# Side-chain replacements in a minibinder against a reverse transcriptase domain-containing protein

The target was a reverse transcriptase domain-containing protein from Enterobacteriaceae.

Target sequence: MAASPFFQSTSRSRITRDLKSYFTYSQAREISTFSTVRNLSHSPHKHVLPFGFVQSPILATLCLDKSYFGSLLRRLNKHHDLKLSVFMDDVIISSNDLAQLQAAYDEALVAMRKSGYQANMSKTQAPSSKISVFNLTLSKGVMKVTSQKMSDFLIDFYSSNYEPHRIGVKNYVEAVNPGQAKLFKL

Starting binder: MKLKFDFYFDDDDGGDKFAKLKNRIAKKISKILVKKFSKIIKKKDDDDDDDDDLFFIKQFLKRKSN

Folding the sequences together gives this model.
């Protein structure tokens, strides 16, 4: 399991501060102290959430909820033109309006930096008419490949003799909708 | 609520025993957090409040319970 910047951005002091809204200071400090380990990486935080503790995801999610970035995400979720899905560091924003997707993307990047989170730029994708699934992936609401794109993929798949390309097309469609992927026979 | 998490870490012997204790305490912390936030979220749903700062915790708990 690869290290996540999400956990490394969730320091012991951040956890204590956010838990104080729901627990006494003594309880919050006990939870945060037990739940964090010394950070051995080149990071400004001395103690951070580790992988391996079952409480790490819920604590990281709490800190996201309390952050400036979390406030932005809640605002975006109230927009009727946007669909939002957040689980840990997996943020997906969807809309049929590319201009609104672009605005949301730009705000999200600024808010992540203001909140001390780091976007994984190798996995973060700017809004486009092409759809992908990443940490800040923007896509249409229901996960189906459109009829036009399916036609394009089927033509591409069955006119190609290059197996890695054929496998890549099928795997992409499978990740979106397994039923649609059944049309691609290796 | 009283939370006591006293345990020793002995590097020389009993590493498996301490790993089991760490896992038990981590599970207790997770249950305490889940119980606390579930209770708070249930109260807020009754009050028709949709602008809370536990919105993503609520989504997290829904995914965990499925």
């Amino acid at each position: 399991m690869a290290a996540s910047p999400f956990f490394q951005s969730t320091s012991r002091s951040r956890i204590t501060r956010d838990l104080k809204s729901y627990f006494t200071y003594s309880q919050a400090r006990e939870i945060s102290t037990f739940s964090t380990v010394r950070n051995l990486s080149h990071s400004p935080h001395k103690h951070v959430l580790p992988f391996g503790f079952v409480q790490s995801p819920i604590l990281a999610t709490l800190c996201l909820d309390k952050s400036y970035f979390g406030s932005l995400l809640r605002r975006l979720n109230k927009h009727h033109d946007l669909k939002l899905s957040v689980f840990m560091d997996d943020v997906i924003i969807s809309s049929n309006d590319l201009a609104q997707l672009q605005a949301a993307y730009d705000e999200a990047l600024v808010a992540m930096r203001k909140s001390g989170y780091q976007a994984n730029m190798s996995k973060t994708q700017a809004p486009s008419s092409k759809i992908s699934v990443f940490n800040l992936t923007l896509s249409k609401g229901v996960m189906k490949v459109t009829s036009q794109k399916m036609s394009d993929f089927l033509i591409d798949f069955y006119s190609s003799n290059y197996e890695p390309h054929r496998i890549g097309v099928k795997n992409y469609v499978e990740a979106v909708n397994p039923g649609q992927a059944k049309l691609f026979k290796l | 609520m009283k939370l006591k998490f006293d345990f020793y870490f002995d590097d020389d012997d009993g590493g498996d025993k301490f790993a089991k204790l760490k896992n038990r305490i981590a599970k207790k912390i997770s249950k305490i957090l889940v119980k606390k936030f579930s209770k708070i979220i249930k109260k807020k749903d009754d009050d028709d409040d949709d602008d809370d700062d536990l919105f993503f915790i609520k989504q997290f708990l829904k995914r965990k319970s499925n």

None of these binders was made or tested, and every structure and binding effect described here was computed.

Mutant 1. The binder carried Phe60 to Lys and Arg63 to Glu; predicted target binding was greatly diminished. In the starting design, Phe60 sat in the second helix against the target's Pro57, Ile58 and Phe87, and Arg63 also leaned on Phe87. The mutant had no reliable binding pose, perhaps because charged groups made a poor substitute for a ring on this greasy patch. The starting design remained the working design.

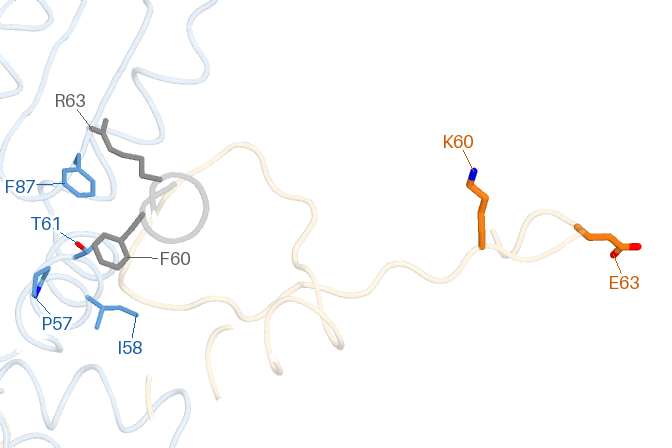
Phe60 to Lys and Arg63 to Glu, overlaid on the earlier pose near target Pro57, Ile58 and Phe87, with old side chains gray, new ones orange and target residues blue. Here and below, any dashes link polar atoms that lie close in one sampled model; the text goes by what most predictions agree on, which may be fewer bonds.

Mutant 2. The Phe60 to Gln and Arg63 to Met replacements compromised predicted affinity. Met63 still rested on the target's Phe87. Gln60 kept contact with Pro57 and hydrogen-bonded to Thr61, but no longer reached Ile58 or Phe87. The polar bond apparently did not repay the lost nonpolar packing, and the pair was dropped.

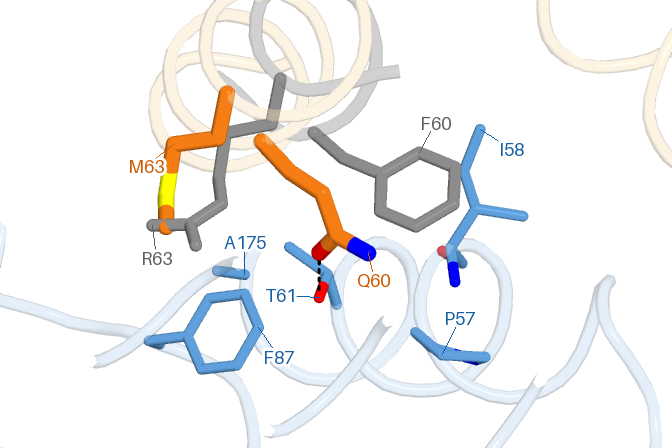
Phe60 to Gln and Arg63 to Met, with target Pro57, Ile58, Thr61 and Phe87.

Mutant 3. Ile29 to Ala with Gln59 to Arg made a much looser binder than the working design, according to the prediction. Ile29, in the first helix, had lain against the target's Phe34 and Gln55, while Gln59 only grazed Val86. No dependable pose emerged. Alanine may have left a gap, although the new charge at binder position 59 could also have contributed.

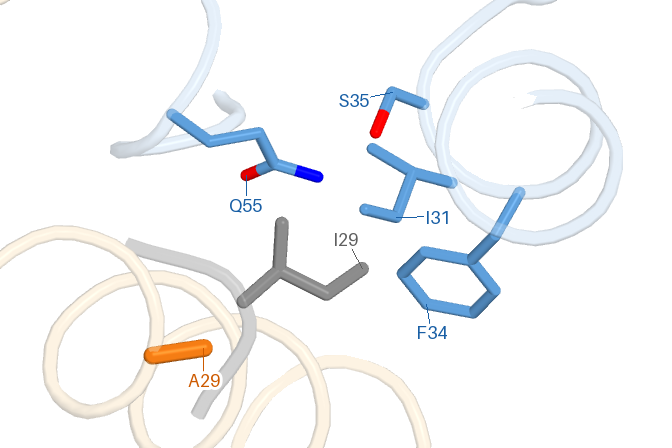
Ile29 to Ala, overlaid on the earlier pose near target Ile31, Phe34 and Gln55.

Mutant 4. The binder received Asp50 to Glu and Phe60 to Pro; modelled binding fell sharply. The complex could not be placed with confidence. Asp50 was a loop residue at the edge of the target's Lys78, and glutamate preserved its charge. Proline was the stronger suspect, since it removed the ring from the target's Pro57, Ile58 and Phe87 and tends to disrupt helices.

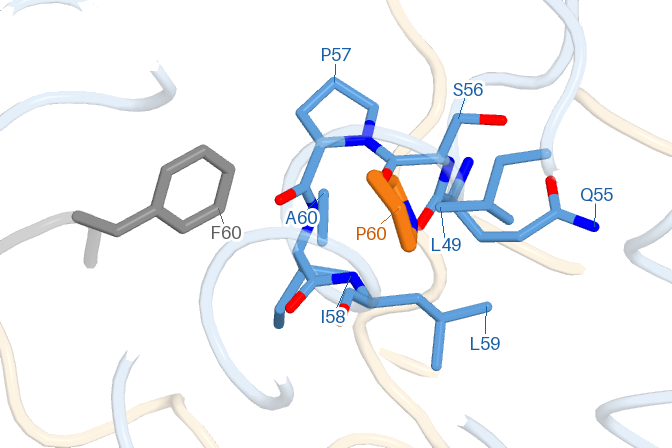
Phe60 to Pro, overlaid on the earlier pose near target Gln55, Pro57 and Ile58.

Mutant 5. The Phe56 to Leu and Ile57 to Val replacements boosted predicted affinity. Both sat near the start of the binder's second helix and kept their backbone hydrogen bonds to the target's Asp65. Leu56 retained the target's Leu73 and Val86, gave up Gly70 and Arg74, and picked up Leu64. Val57 stayed on Thr61 and Leu62, trading Ile58 for packing against Asp65. The smaller side chains may have seated the helix more comfortably, though their effects could not be separated. This became the working design.

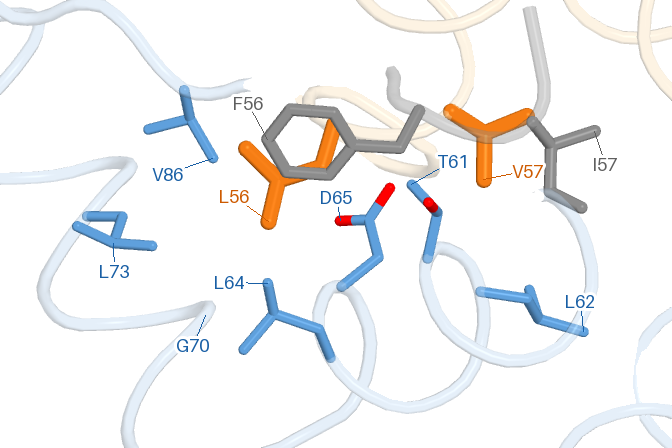
Phe56 to Leu and Ile57 to Val, with target Thr61, Leu62, Leu64, Asp65, Leu73 and Val86.

Mutant 6. Leu33 to Lys with Leu54 to His was expected to give a far looser binder than the working design. Leu33 had projected from the first helix into the target's Phe23, Ile58 and Leu59, and Leu54, in the loop, had rested on Tyr22. The mutant found no convincing pose. Burying a lysine charge among nonpolar side chains is costly and offered a plausible explanation, though histidine may have added to the loss.

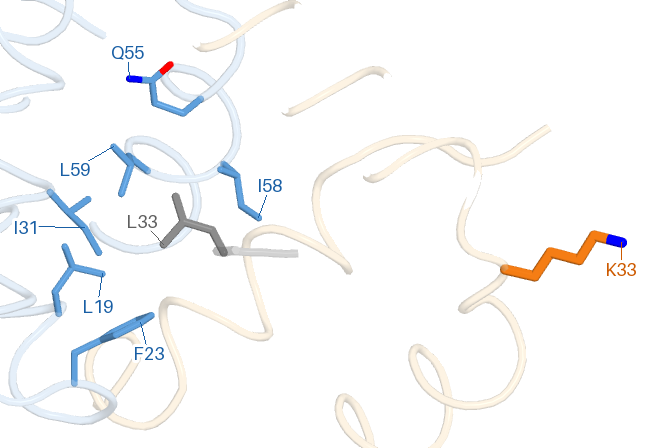
Leu33 to Lys, overlaid on the earlier pose near target Phe23, Ile58 and Leu59.

Mutant 7. The binder carried Leu3 to Val and Asp53 to Asn; computed binding was diminished. Val3 lost the contact that Leu3 had made with the target's Glu30. Asp53 had hydrogen-bonded to the target's Tyr22 and formed a salt bridge with Lys66, whereas neutral Asn53 did neither. The binder's neighboring Asp52 also let go of the target's Arg74 and Lys78. The acidic loop seemed to have lost its hold on these basic residues, and the mutant was set aside.

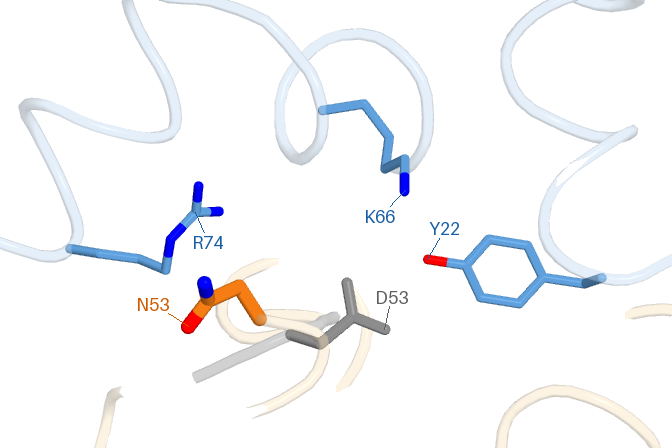
Asp53 to Asn, with target Tyr22, Lys66 and Arg74.

Mutant 8. The Ala26 to Ser and Ile29 to Leu replacements severely compromised predicted affinity. Ser26 added hydrogen bonds to the target's Gln55 and the backbone of Val54, but Leu29 only skimmed Phe34 and Gln55, where isoleucine had packed. The binder shifted, and its Phe37 and Phe60 lost the target's Phe23 and Met88, respectively. Leucine's different branching may have fitted poorly, or serine may have drawn the helix out of place.

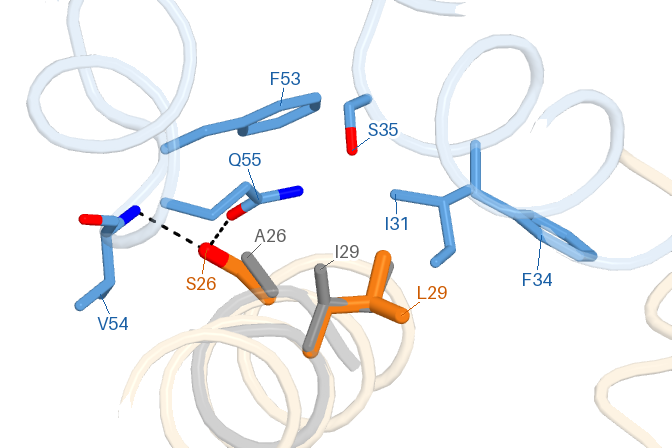
Ala26 to Ser and Ile29 to Leu, with target Phe34, Val54 and Gln55.

Mutant 9. Leu3 to Asn with Leu33 to Val left the modelled binder neither tighter nor looser than the working design, which stayed unchanged. Val33 gave up the target's Phe23 but kept Ile58 and Leu59 and reached Ile31, so a smaller nonpolar residue appeared acceptable. Asn3 made no lasting contact. Since losing the target's Glu30 cost little overall here, Asp53 to Asn looked the likelier cause of the decline in mutant 7.

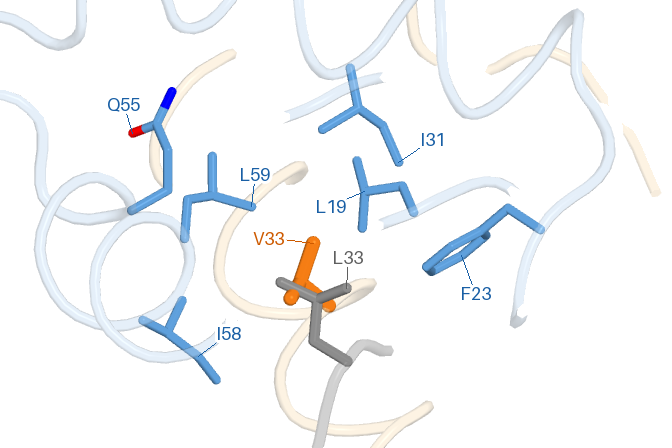
Leu33 to Val, with target Phe23, Ile31, Ile58 and Leu59.

Mutant 10. The binder received Lys27 to Arg and Leu61 to His; predicted binding dropped steeply. No trustworthy pose remained. Lys27, in the first helix, had only brushed the target's Val54, and Leu61, in the second, had only brushed Ile58. Such marginal contacts did not explain the result.

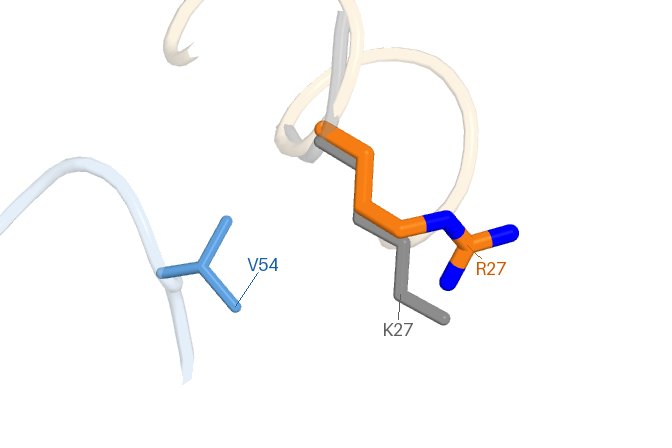
Lys27 to Arg, with target Val54.

Mutant 11. The Ile40 to Val and Phe60 to Val replacements reduced computed affinity. Val40, in the first helix, still lay against the target's Tyr22. In the working design, Phe60 spanned the target's Pro57, Ile58, Thr61, Phe87 and Met88, but valine reached only Thr61, and the pose moved. Being nonpolar was apparently not enough at this position without the size to cover the patch.

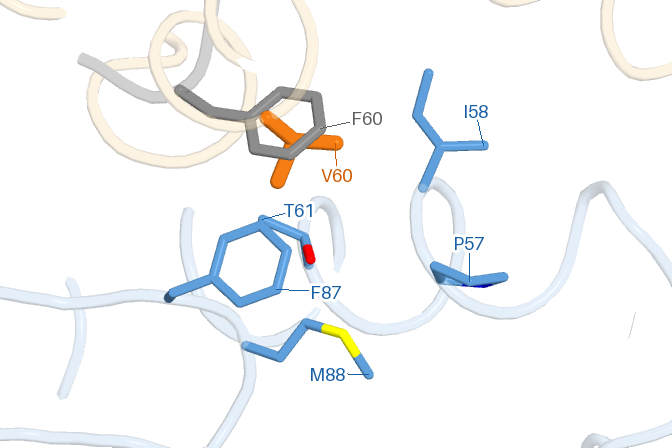
Phe60 to Val, with target Pro57, Ile58, Thr61, Phe87 and Met88.

Mutant 12. Leu33 to Val with Phe60 to Gly was predicted to make the binder much looser than the working design. The model gave no firm placement on the target. Val33 had been tolerated in mutant 9, which pointed toward glycine. It offered no side chain to the patch around the target's Pro57 and Phe87, and its flexibility may have weakened the helix.

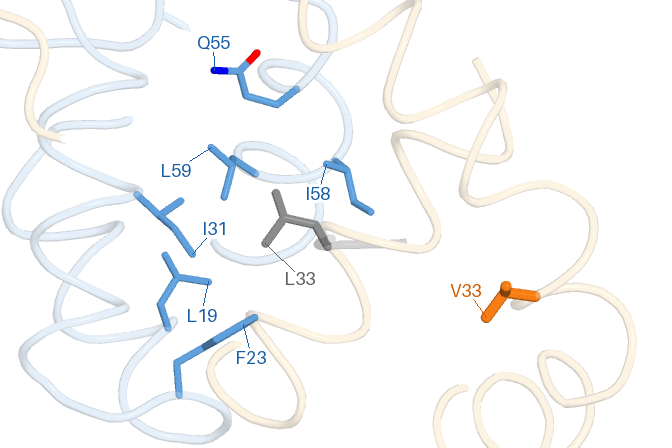
Leu33 to Val, overlaid on the earlier pose near target Phe23, Ile58 and Leu59.

Mutant 13. The binder carried Phe60 to Tyr and Arg63 to His; predicted binding was preserved. Tyr60 still covered the target's Pro57, Ile58 and Phe87, although it lost Thr61 and Met88, and His63 took over the contact with Phe87. Set beside the earlier replacements at binder position 60, this suggested that a large aromatic ring was the useful feature. With no clear gain, the working design was retained.

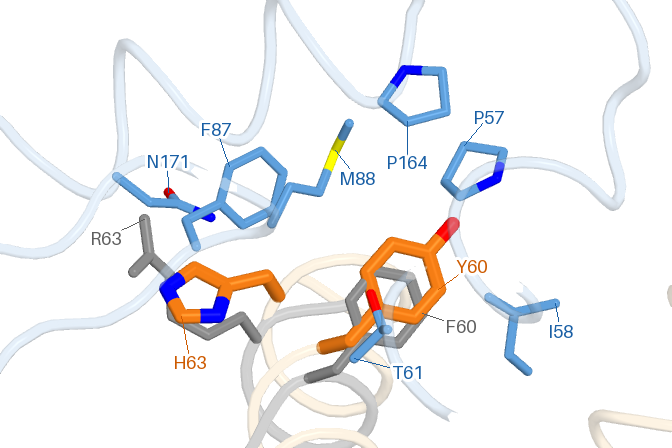
Phe60 to Tyr and Arg63 to His, with target Pro57, Ile58, Thr61, Phe87 and Met88.

Mutant 14. The Leu3 to Met and Leu33 to Trp replacements badly compromised modelled affinity. The binder no longer settled into a credible pose. Its position 3, beside the target's Glu30, had already accepted asparagine. Tryptophan was therefore the likelier problem, probably too bulky for the space among the target's Phe23, Ile58 and Leu59 that had accommodated leucine or valine.

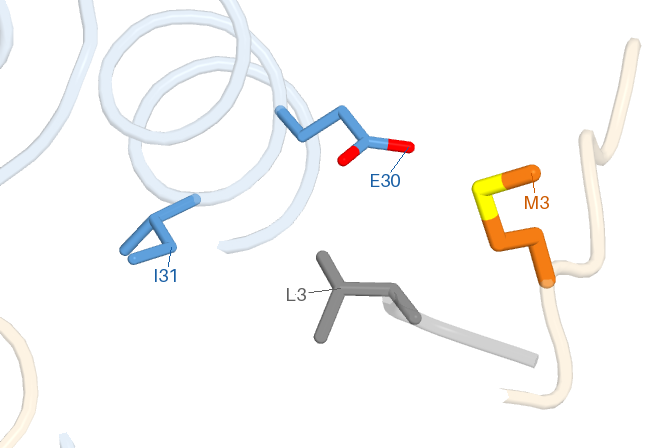
Leu3 to Met, overlaid on the earlier pose near target Glu30 and Ile31.

Mutant 15. Met1 to Leu with Val57 to Tyr gave a far looser predicted binder than the working design. The pose became uncertain. Met1 had rested on the target's Phe23, Gln27 and Ile31, and leucine was a mild change for a chain end. Val57 had fitted against the target's Thr61, Leu62 and Asp65, where a tyrosine ring might have crowded the helix away from its backbone hydrogen bond.

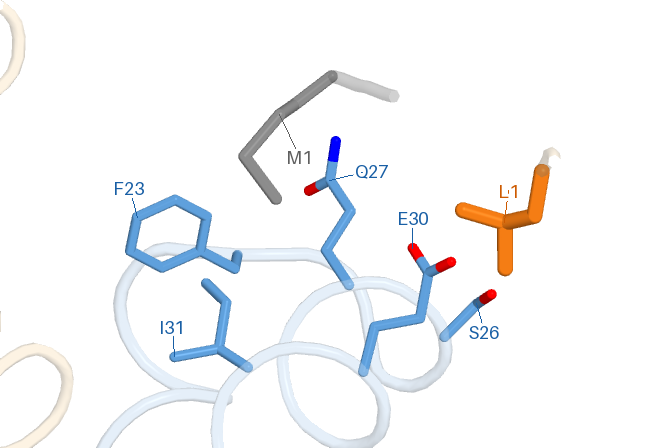
Met1 to Leu, overlaid on the earlier pose near target Phe23, Gln27 and Ile31.

Mutant 16. The binder received Phe9 to Pro and Ala26 to Asn; predicted binding was enhanced. Loop position 9 made no steady target contact before or after. Ala26 had only grazed the target, whereas Asn26 packed against its Phe53 and Gln55 and hydrogen-bonded to Gln55. The binder's Lys22 gained a hydrogen bond to the backbone of the target's Phe34, while Ile29 lost contact with that residue. Ser26 had also bonded to Gln55 in mutant 8, so asparagine's added packing may have mattered, though an indirect effect of proline could not be excluded. Both replacements entered the working design.

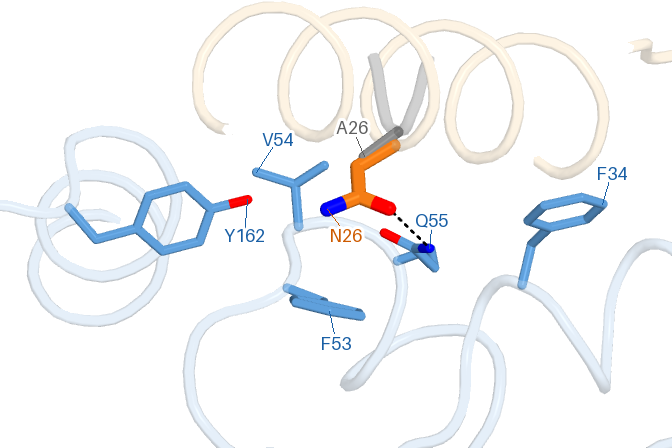
Ala26 to Asn, with the earlier binder overlaid on the new pose near target Phe34, Phe53, Val54 and Gln55.

Mutant 17. The Ser30 to Leu and Asp53 to Glu replacements left computed affinity about the same. Glu53 kept the hydrogen bond to the target's Tyr22 and the salt bridge to Lys66, suggesting that charge mattered more than length. Leu30, in the first helix, added packing on the target's Val54 and Gln55, while the binder's Arg63 lost a hydrogen bond to the target's Ser85. Neither replacement was carried forward.

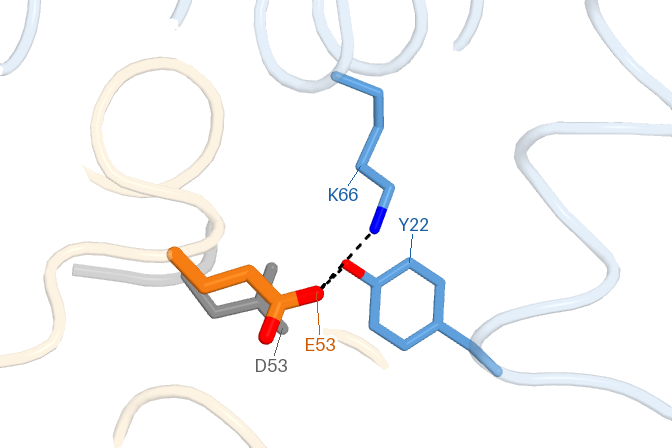
Asp53 to Glu, with target Tyr22 and Lys66.

Mutant 18. Leu56 to Tyr with Gln59 to Trp was expected to loosen the binder greatly relative to the working design. No well-defined pose was found. Leu56 had nestled against the target's Leu64, Asp65, Leu73 and Val86, with Gln59 just touching Val86. Phenylalanine had fitted at binder position 56 in the starting design, so a ring alone was not the explanation. Tyrosine's hydroxyl, tryptophan's bulk or both may have been too much.

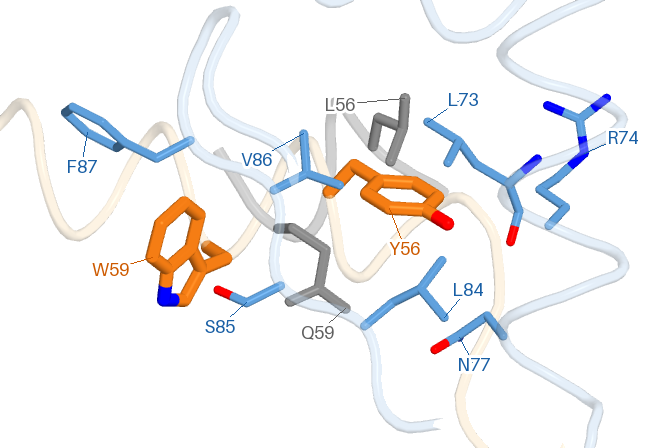
Leu56 to Tyr and Gln59 to Trp, with target Leu73, Arg74, Val86 and Phe87.

The best design overall was mutant 16, which combined Phe9 to Pro, Ala26 to Asn, Phe56 to Leu and Ile57 to Val. It was predicted to bind far better than the starting design, with a confidently modelled interface.

Final binder: MKLKFDFYPDDDDGGDKFAKLKNRINKKISKILVKKFSKIIKKKDDDDDDDDDLFLVKQFLKRKSN

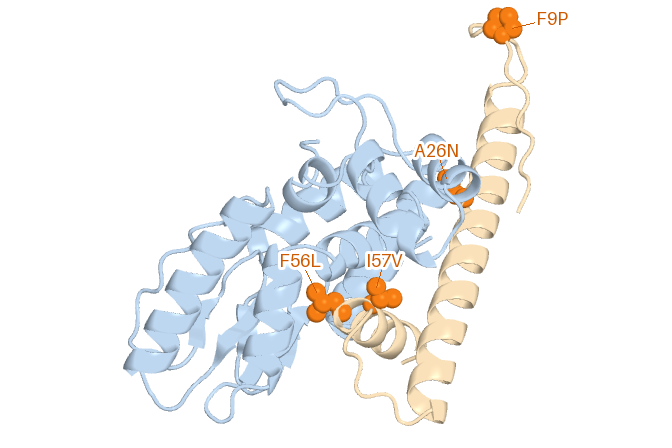
The final complex, with the target pale blue, the binder pale orange and side chains that differ from the start shown as orange spheres.

The predictions favored a binder that laid well-sized nonpolar side chains from both helices onto this target. In the first helix, that meant leucine or valine at position 33 against the target's Ile58 and Leu59, with Phe37 and Ile40 on the target's Tyr22, and Ile29 and Asn26 beside its Gln55. In the second, it meant compact Leu56 and Val57, with the backbone of binder residues 55 to 57 hydrogen-bonded to the target's Asp65, and phenylalanine or tyrosine at position 60 over the target's Pro57, Ile58 and Phe87. In the connecting loop, they favored an acid at position 53, facing the target's Tyr22 and Lys66.

The predictions disfavored mutants with lysine or tryptophan at binder position 33, tyrosine at 56 or 57, alanine or leucine at 29, asparagine at 53, or any of the nonaromatic residues tried at 60. Since every mutant paired two replacements, these preferences remained inferences, best supported at position 60, where the pattern recurred with different partners.